A binder for this bacterial antirestriction protein faces a chemically mixed surface. Leucine, isoleucine and valine side chains lie among serines, asparagines and glutamines, so covering the greasy groups also means satisfying polar ones that would otherwise bond to water.

The target sequence is: MDRAHSSVNSLLEQAACIVRRSKETAGTLEPTESYKRGQIEELISFADSNGLWIDFNNLSVIYLDKGGENEVFYDGAATVYKLNNFEYAGDNLENFFIRITAHNKFFSNVPYQMIGFAYNSLHEFCAVLIQPHIKAEREATEDEITDYMQALGFEMDYLDEYHNDQYEVFDAVPNNVLYGIDGDLYFIDTQIRLKG

The starting binder is a nanobody: QVQLQESGGGLVQAGGSLRLSCAASGSISSFDTIGWYRQAPGKEREFVAGIILGTITTYADSVKGRFTISRDNDTVYLQMNSLKPEDTAVYYCAADREIVGFTESAMAYWGQGTQVTVSS

Computed backbone of the complex, before any changes:
């Protein structure tokens, strides 16, 4: 049996659709409520039904770091793994998917790929993302970051904050931006949201 | 147009082993997502094992520890050890050029299937 070449949506797009539909079904919430729990429950069901749990015991990876949202692993070669606990998505996981999608639009030389789901070392439900491991000479300077962001069409609002017609970018600072051995800049951990 | 072809199925006694192969008419390495599925008589087709980017493996709980998925440049393999009668099914290889997960509807290319029969 041979299927047509046209593929369905990527995993990232499928998961984004699920969280959008979950919010639409929930409707308007009380001020103290959050869409997040229901969205996570639907993503867990999706992972269970579709073989999307990543078993890190089966991967040859080295723990690198843990920050506020990511536990980070490295395969010793080309790939960085990030277990993202959605901490910076606030009350609505759509914010996470908007951020990842916008990151891939503007910083396409270090794209995220979503490969599944896992629980991290604190037993938090996470998206599993991968990015290329970047061979870097150093961190980018503030001036280099500003020039790069302006070339992408963003205006600087304040140090580390940029906007265009549709998006705001945060944490575009030297410790999140690598100057690669190829001379390009790689934005590895910026925050991006739709303009309010 | 890409074609996937499974091979290596057959009849085996419980406790035995088989190795399934899946080849593509082009290069198998052009696919980011490759999975094995199975369908027993009267049951829905179910996920068995998957490999993403040639290295990231995932297994259904029912086969974990007994089955191993792997890939070389030309072929994806499913090594099946400690086979049980409940492993009897038609086994299918499926693939997609993107990272899409292992939902059946997500996979763009499917093979014809190969029969595995495990006698008690």
């Amino acid at each position: 049996m041979d299927r047509a070449h046209s593929s369905v949506n990527s995993l990232l797009e499928q998961a984004a659709c699920i969280v959008r539909r979950s919010k639409e079904t929930a409707g308007t919430l009380e001020p103290t409520e959050s869409y997040k729990r229901g969205q996570i429950e639907e993503l867990i069901s999706f992972a269970d039904s579709n073989g999307l749990w990543i078993d890190f015991n089966n991967l040859s990876v080295i723990y690198l770091d843990k920050g506020g949202e990511n536990e980070v692993f490295y395969d010793g070669a080309a790939t960085v793994y990030k277990l993202n606990n959605f901490e910076y998505a606030g009350d609505n996981l759509e914010n996470f998917f908007i951020r990842i999608t916008a990151h891939n639009k503007f910083f396409s030389n270090v794209p995220y790929q979503m490969i599944g789901f896992a629980y991290n070392s604190l037993h938090e439900f996470c998206a599993v993302l991968i990015q290329p491991h970047i061979k870097a000479e150093r961190e980018a300077t503030e001036d280099e970051i500003t020039d790069y962001m302006q070339a992408l069409g963003f205006e600087m609002d304040y140090l580390d904050e940029y906007h265009n017609d549709q998006y705001e970018v945060f944490d575009a600072v030297p410790n999140n931006v690598l100057y690669g051995i190829d001379g390009d800049l790689y934005f590895i951990d910026t925050q991006i949201r739709l303009k309010g | 147009q890409v074609q996937l072809q499974e091979s290596g199925g057959g009849l085996v006694q419980a406790g035995g082993s088989l190795r399934l192969s899946c080849a593509a008419s082009g290069s198998i390495s052009s696919f980011d997502t490759i999975g094995w599925y199975r369908q027993a008589p009267g049951k829905e087709r179910e996920f068995v094992a998957g490999i993403i980017l040639g290295t990231i493996t995932t297994y259904a709980d029912s086969v974990k520890g007994r089955f191993t998925i792997s890939r070389d440049n030309d072929t994806v393999y499913l090594q099946m050890n400690s086979l049980k009668p409940e492993d009897t099914a038609v086994y299918y290889c499926a693939a997609d050029r993107e990272i899409v997960g292992f939902t059946e509807s997500a996979m763009a290319y499917w093979g014809q299937g190969t029969q595995v029969t495990v006698s008690s």

Numbering runs sequentially along each chain, without an antibody scheme. Each mutant is compared with the parent sequence, meaning the best design so far. All structures and binding effects here are computed estimates that only experiments could confirm.

Would E98T, I99Y and S105Y together strengthen the binder's grip? In its CDR3 loop, I99 makes a backbone hydrogen bond with target L11 and rests against target Q113 and I115, while E98 and S105 graze target S10 and V8, respectively.

No, the predicted grip weakens, and no reliable bound structure emerges. Tyrosine may fit poorly in place of I99, but the three effects cannot be separated.

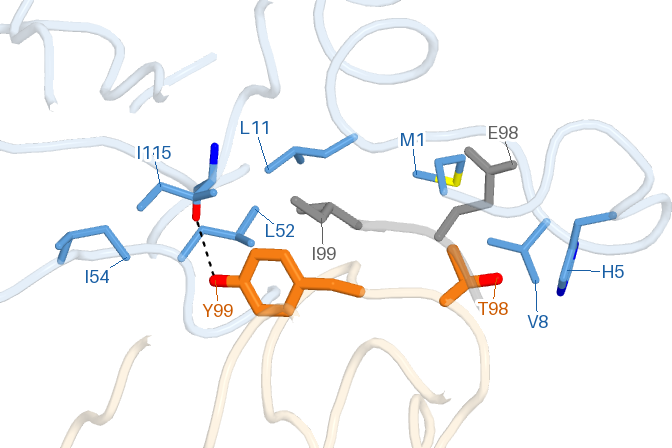
Binder changes I99Y and E98T are shown near target V8, L11 and I115, with old side chains gray, new ones orange and target residues blue. The close-ups each come from a single predicted structure, whose polar contacts are dashed; only those that persist from model to model count as bonds in the text.

Does E98Y alone, replacing the glutamate that skims target S10, make a stronger binder or a weaker one?

A weaker one is predicted, so the parent sequence stays. The mutant's placement is uncertain, though a rigid aromatic ring may be too bulky here.

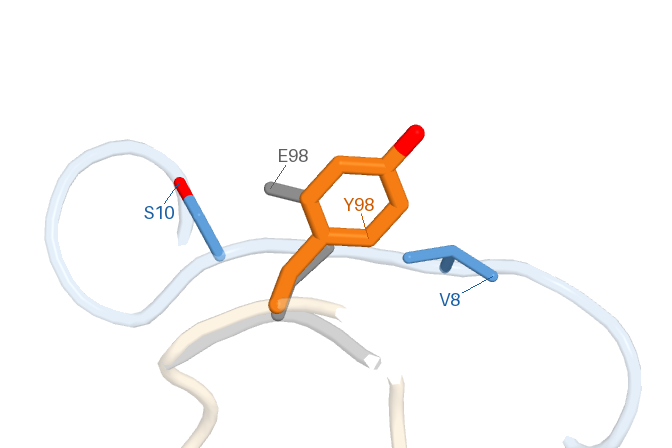
Binder change E98Y is shown with target V8 and S10.

How do T103I and A106N alter the interaction? In CDR3, T103 hydrogen-bonds to target N50, and A106 lightly touches target V8 and Q14.

The modelled interaction is enhanced, and both changes carry forward. I103 lies against target N50 while N106 hydrogen-bonds to it, so the pair may add nonpolar contact while keeping that amide satisfied. Elsewhere, binder E98 settles against target S10, binder F47 loses its packing with target G51, and binder V100 loses a backbone hydrogen bond to target Q14.

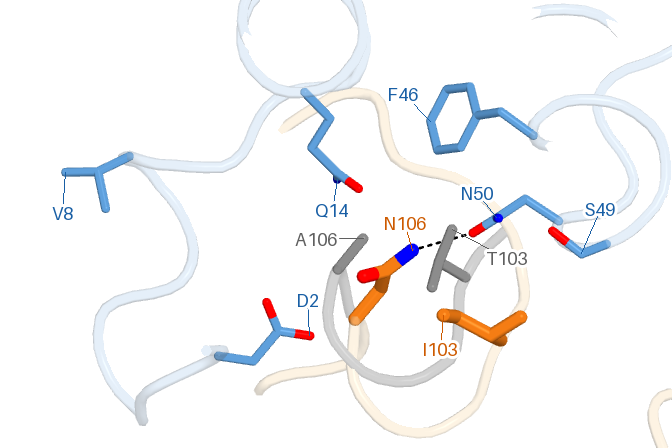
Binder changes A106N and T103I are shown with target V8, Q14 and N50.

How do L53V and D96K change affinity? L53, in CDR2, brushes target Q113, I115 and I130, while D96, in CDR3, has no consistent partner on the target.

Predicted affinity falls sharply, leaving no dependable pose. Shortening the leucine or reversing the charge could each be responsible.

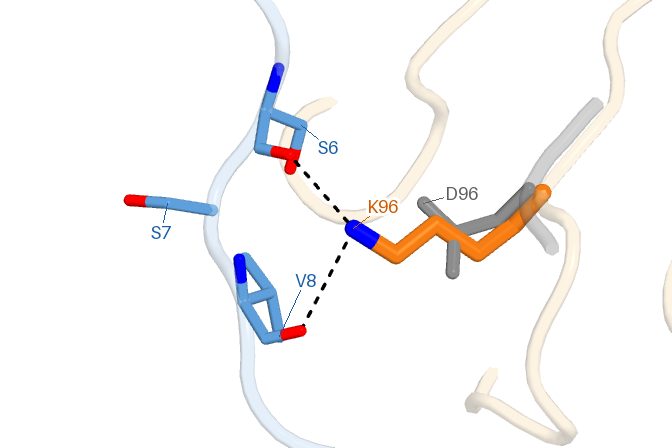
Binder change D96K is shown with target S6, S7 and V8.

Would G101N tighten the grip? This CDR3 glycine just reaches target N50 and L52.

No, the computed grip is far weaker, and the binder has no clear placement. The loop may need glycine's backbone freedom, or there may be no room for a side chain.

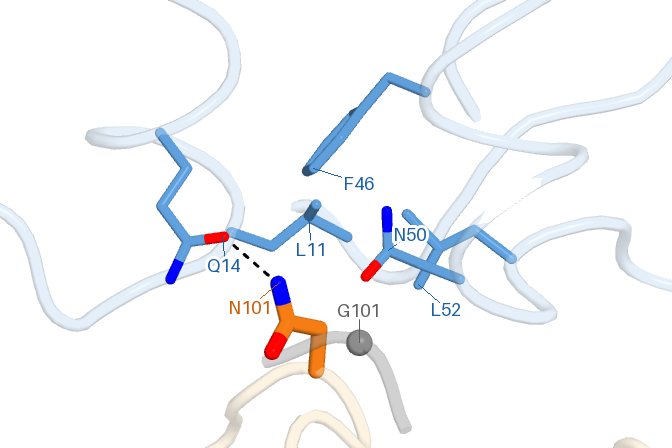
Binder change G101N is shown with target L11, Q14, N50 and L52.

Is the D96M mutant a stronger binder or a weaker one? The aspartate it replaces makes no lasting target contact.

It is predicted to be stronger and becomes the parent sequence. M96 packs against target V8, plausibly because a flexible, nonpolar side chain suits valine. Binder E98 also gains a hydrogen bond to the backbone of target S10, although it now sits near the like charge of target E13.

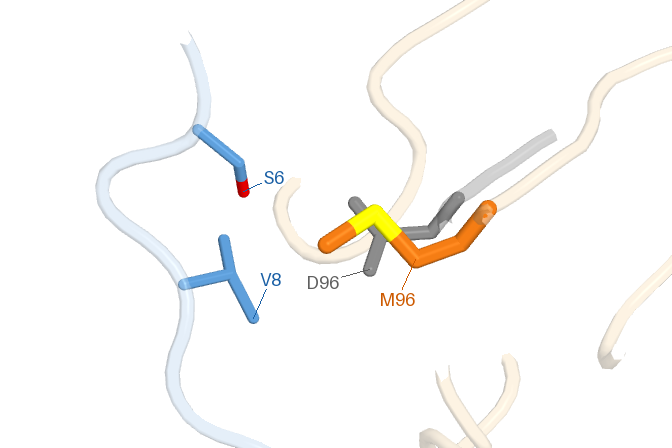
Binder change D96M is shown with target S6 and V8.

What do R97E, E98L and S105G do to the interaction? R97 grazes target D2 and R3, E98 packs and hydrogen-bonds with target S10 close to target E13, and S105 skims target V8.

The predicted interaction is greatly enhanced, and all three changes are kept. E97 rests against target H5, L98 retains the packing with target S10, and G105 still only brushes target V8. Relief of repulsion near target E13 and R3 may contribute, but no single change can be credited.

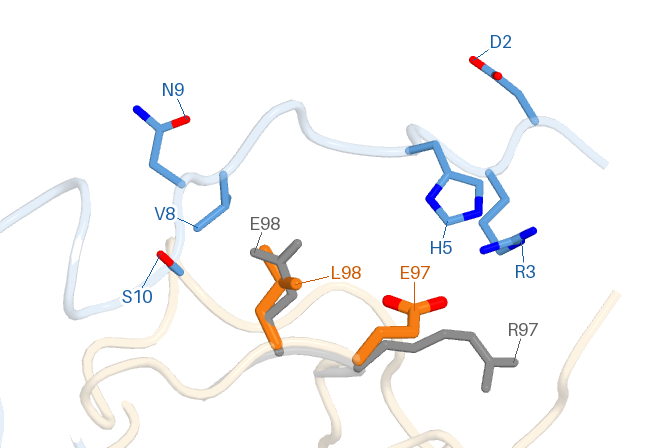
Binder changes E98L and R97E are shown with target D2, R3, H5 and S10.

How does affinity respond to L98E with N106G? L98 lies against target S10, and N106, in the current parent sequence, packs against target V8 and hydrogen-bonds to target Q14.

Affinity is expected to drop steeply. E98 only skims target V8, N9 and S10, while G106 keeps a faint contact with target V8. The lost packing, the missing hydrogen bond and the restored charge could all matter.

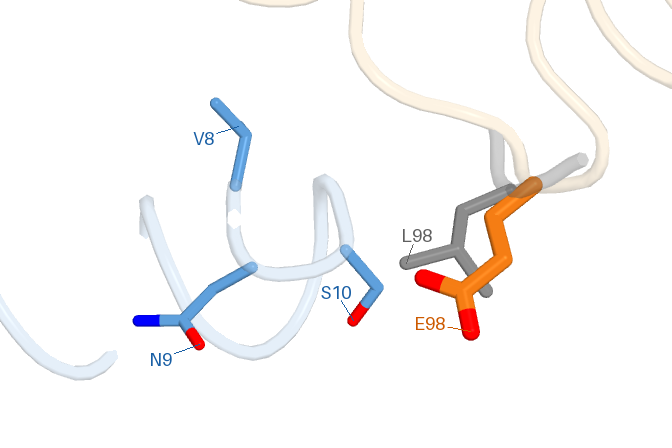
Binder change L98E is shown with target V8, N9 and S10.

Would G101D strengthen the hold where the glycine lightly meets target N50 and L52?

No, the modelled hold is much weaker, with no trustworthy pose. Neutral asparagine also fares badly here, which suggests crowding or backbone strain more than charge alone.

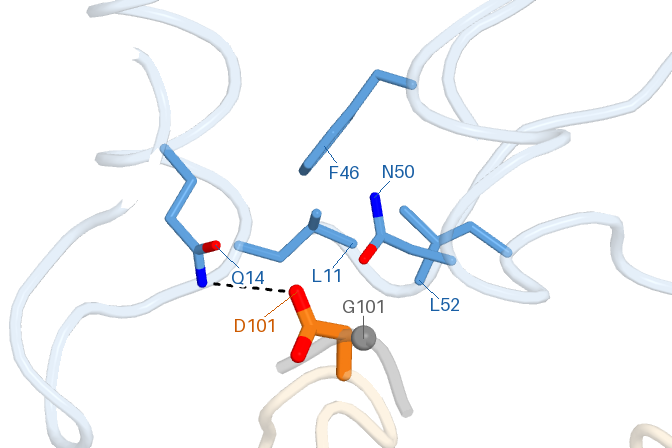
Binder change G101D is shown with target Q14, F46, N50 and L52.

Do T58G, I99S and G101L give a stronger binder or a weaker one? T58, in CDR2, grazes target G51 and W53, and G101 grazes target N50 and L52. I99 bonds to the backbone of target L11 and nestles against target L11, Q113 and I115.

The prediction is a far weaker binder with no settled position. Serine probably gives up isoleucine's packing, although losing the glycine at 101 might be damaging enough by itself.

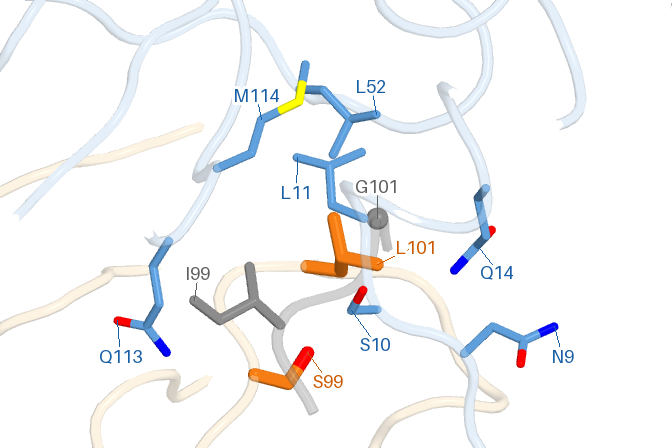
Binder changes I99S and G101L are shown with target L11, Q14, L52 and Q113.

How do the CDR2 changes L53F and T57S affect the interaction? L53 makes glancing contact with target Q113, I115 and I130, as T57 does with target N58.

The computed interaction is greatly diminished. F53 packs against target I130, and S57 has no steady partner. These contacts do not explain so large a loss.

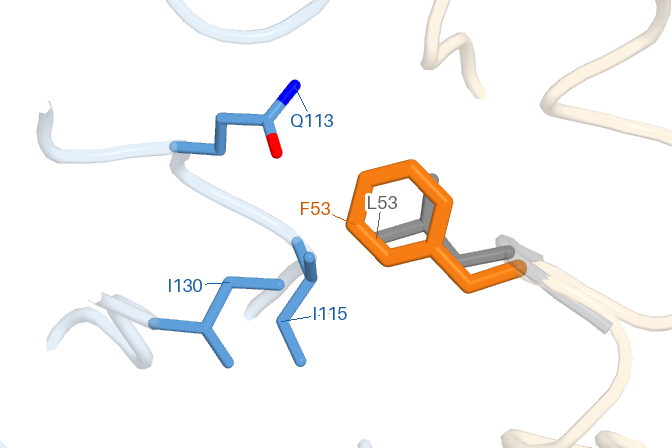
Binder change L53F is shown with target Q113, I115 and I130.

What happens to affinity with G101L and I103G? G101 sits at the edge of target N50 and L52, and I103 leans on target N50.

It is predicted to fall a long way, and the bound arrangement is unresolved. The pair may crowd one part of the loop while stripping packing from another.

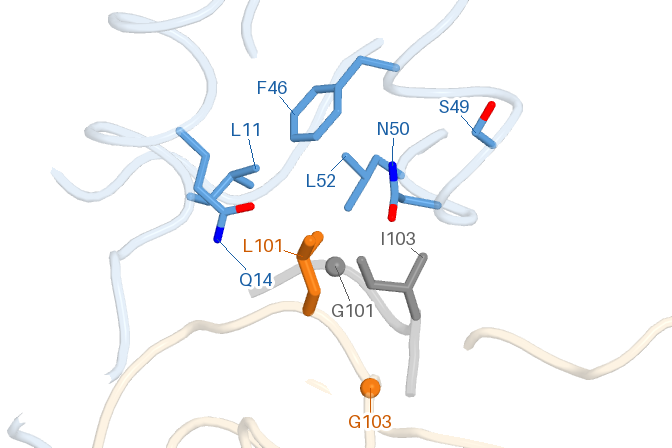
Binder changes G101L and I103G are shown with target F46, S49, N50 and L52.

Would T55S with F102N improve the grip? T55, in CDR2, brushes target L59 and Y81, while the backbone of F102, in CDR3, hydrogen-bonds to that of target N50.

No, the predicted grip is far weaker, with no reliable pose. Asparagine could in principle make the same backbone bond, so the ring may help shape the loop, though T55S may share the blame.

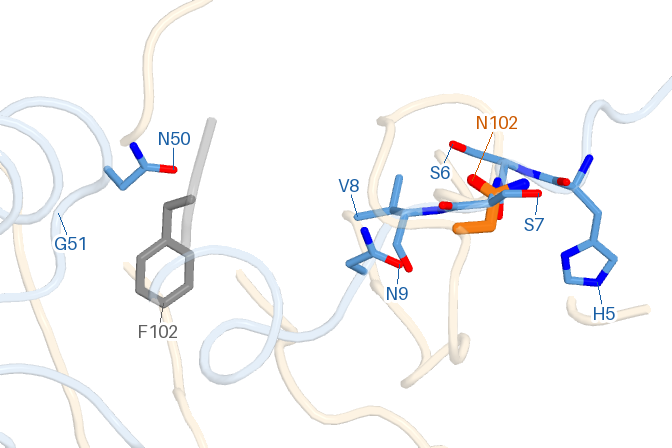
Binder change F102N is laid onto the parent sequence's pose, near target H5, V8, N50 and G51.

Is a mutant with L53N, T58K and I103G stronger or weaker? L53 skims target Q113, I115 and I130, T58 skims target G51 and W53, and I103 packs against target N50.

It is modelled as much weaker and cannot be placed with confidence. Losing nonpolar surface at binder positions 53 and 103 is a plausible cause, as is the added charge at 58.

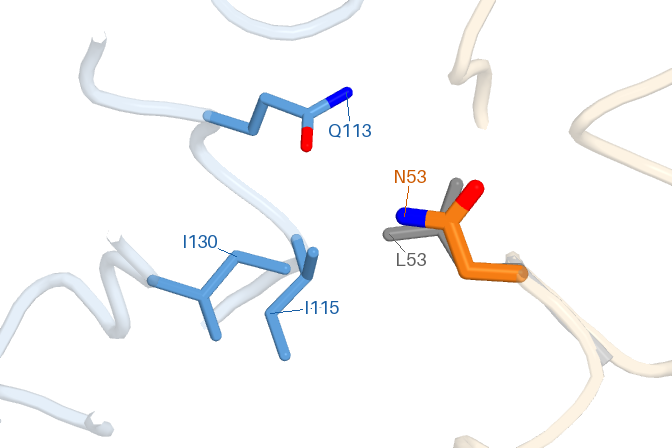
Binder change L53N is laid onto the parent sequence's pose, near target Q113, I115 and I130.

How does F102Q alone alter the interaction? The phenylalanine meets target N50 through a hydrogen bond between their backbones.

The predicted interaction is severely diminished, and no convincing complex emerges. This single change shows that the side chain matters to the prediction, perhaps because the ring holds CDR3 in a shape that polar amides cannot support.

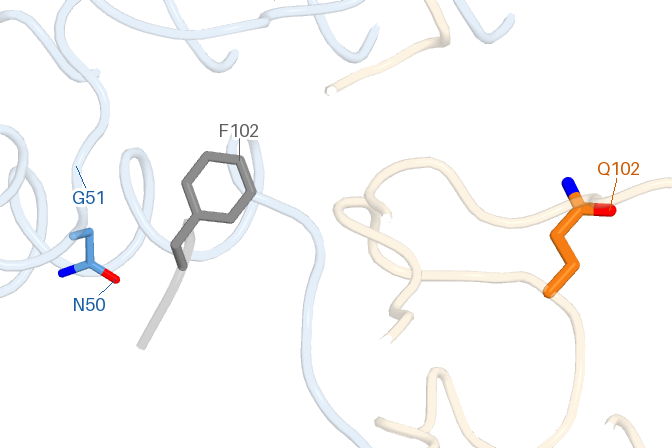
Binder change F102Q is laid onto the parent sequence's pose, near target N50 and G51.

The best design overall carries D96M, R97E, E98L, T103I, S105G and A106N. It is predicted to bind far better than the starting nanobody, with a confidently modelled interface.

Its sequence is: QVQLQESGGGLVQAGGSLRLSCAASGSISSFDTIGWYRQAPGKEREFVAGIILGTITTYADSVKGRFTISRDNDTVYLQMNSLKPEDTAVYYCAAMELIVGFIEGNMAYWGQGTQVTVSS

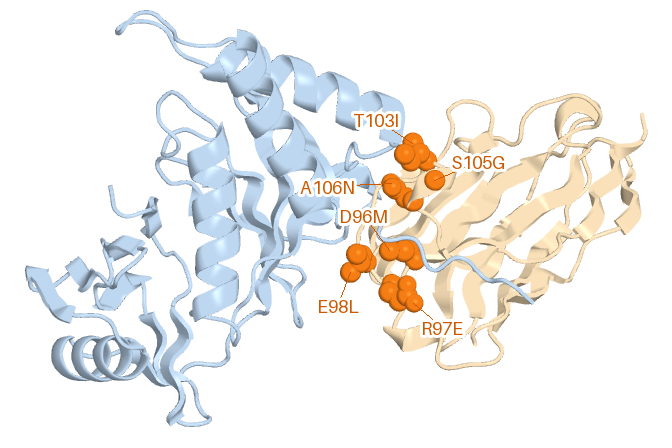
The whole final complex is shown with the target pale blue, the binder pale orange and side chains that differ from the start as orange spheres.

The predictions favor an interface carried by CDR3, supported by CDR2's I56 against target I54 and I115. Nonpolar, nonaromatic side chains supply much of the packing: M96 on target V8, L98 on target S10, I99 on target L11, Q113 and I115, and I103 on target N50.

Polar groups complete the favored arrangement. Binder E97 packs against target H5, binder Y109 hydrogen-bonds to that same histidine, and binder N106 hydrogen-bonds to target Q14. The backbones of binder I99 and F102 pair with those of target L11 and N50. Several of these residues are changed only in combination, or not at all, so their individual worth is uncertain.

The predictions also favor keeping glycine at binder position 101 and phenylalanine at 102, and more tentatively leucine at 53. They argue against tyrosine at 98, added bulk at 101 and a polar amide at 102. A residue that makes little side-chain contact with this target is not necessarily free to change.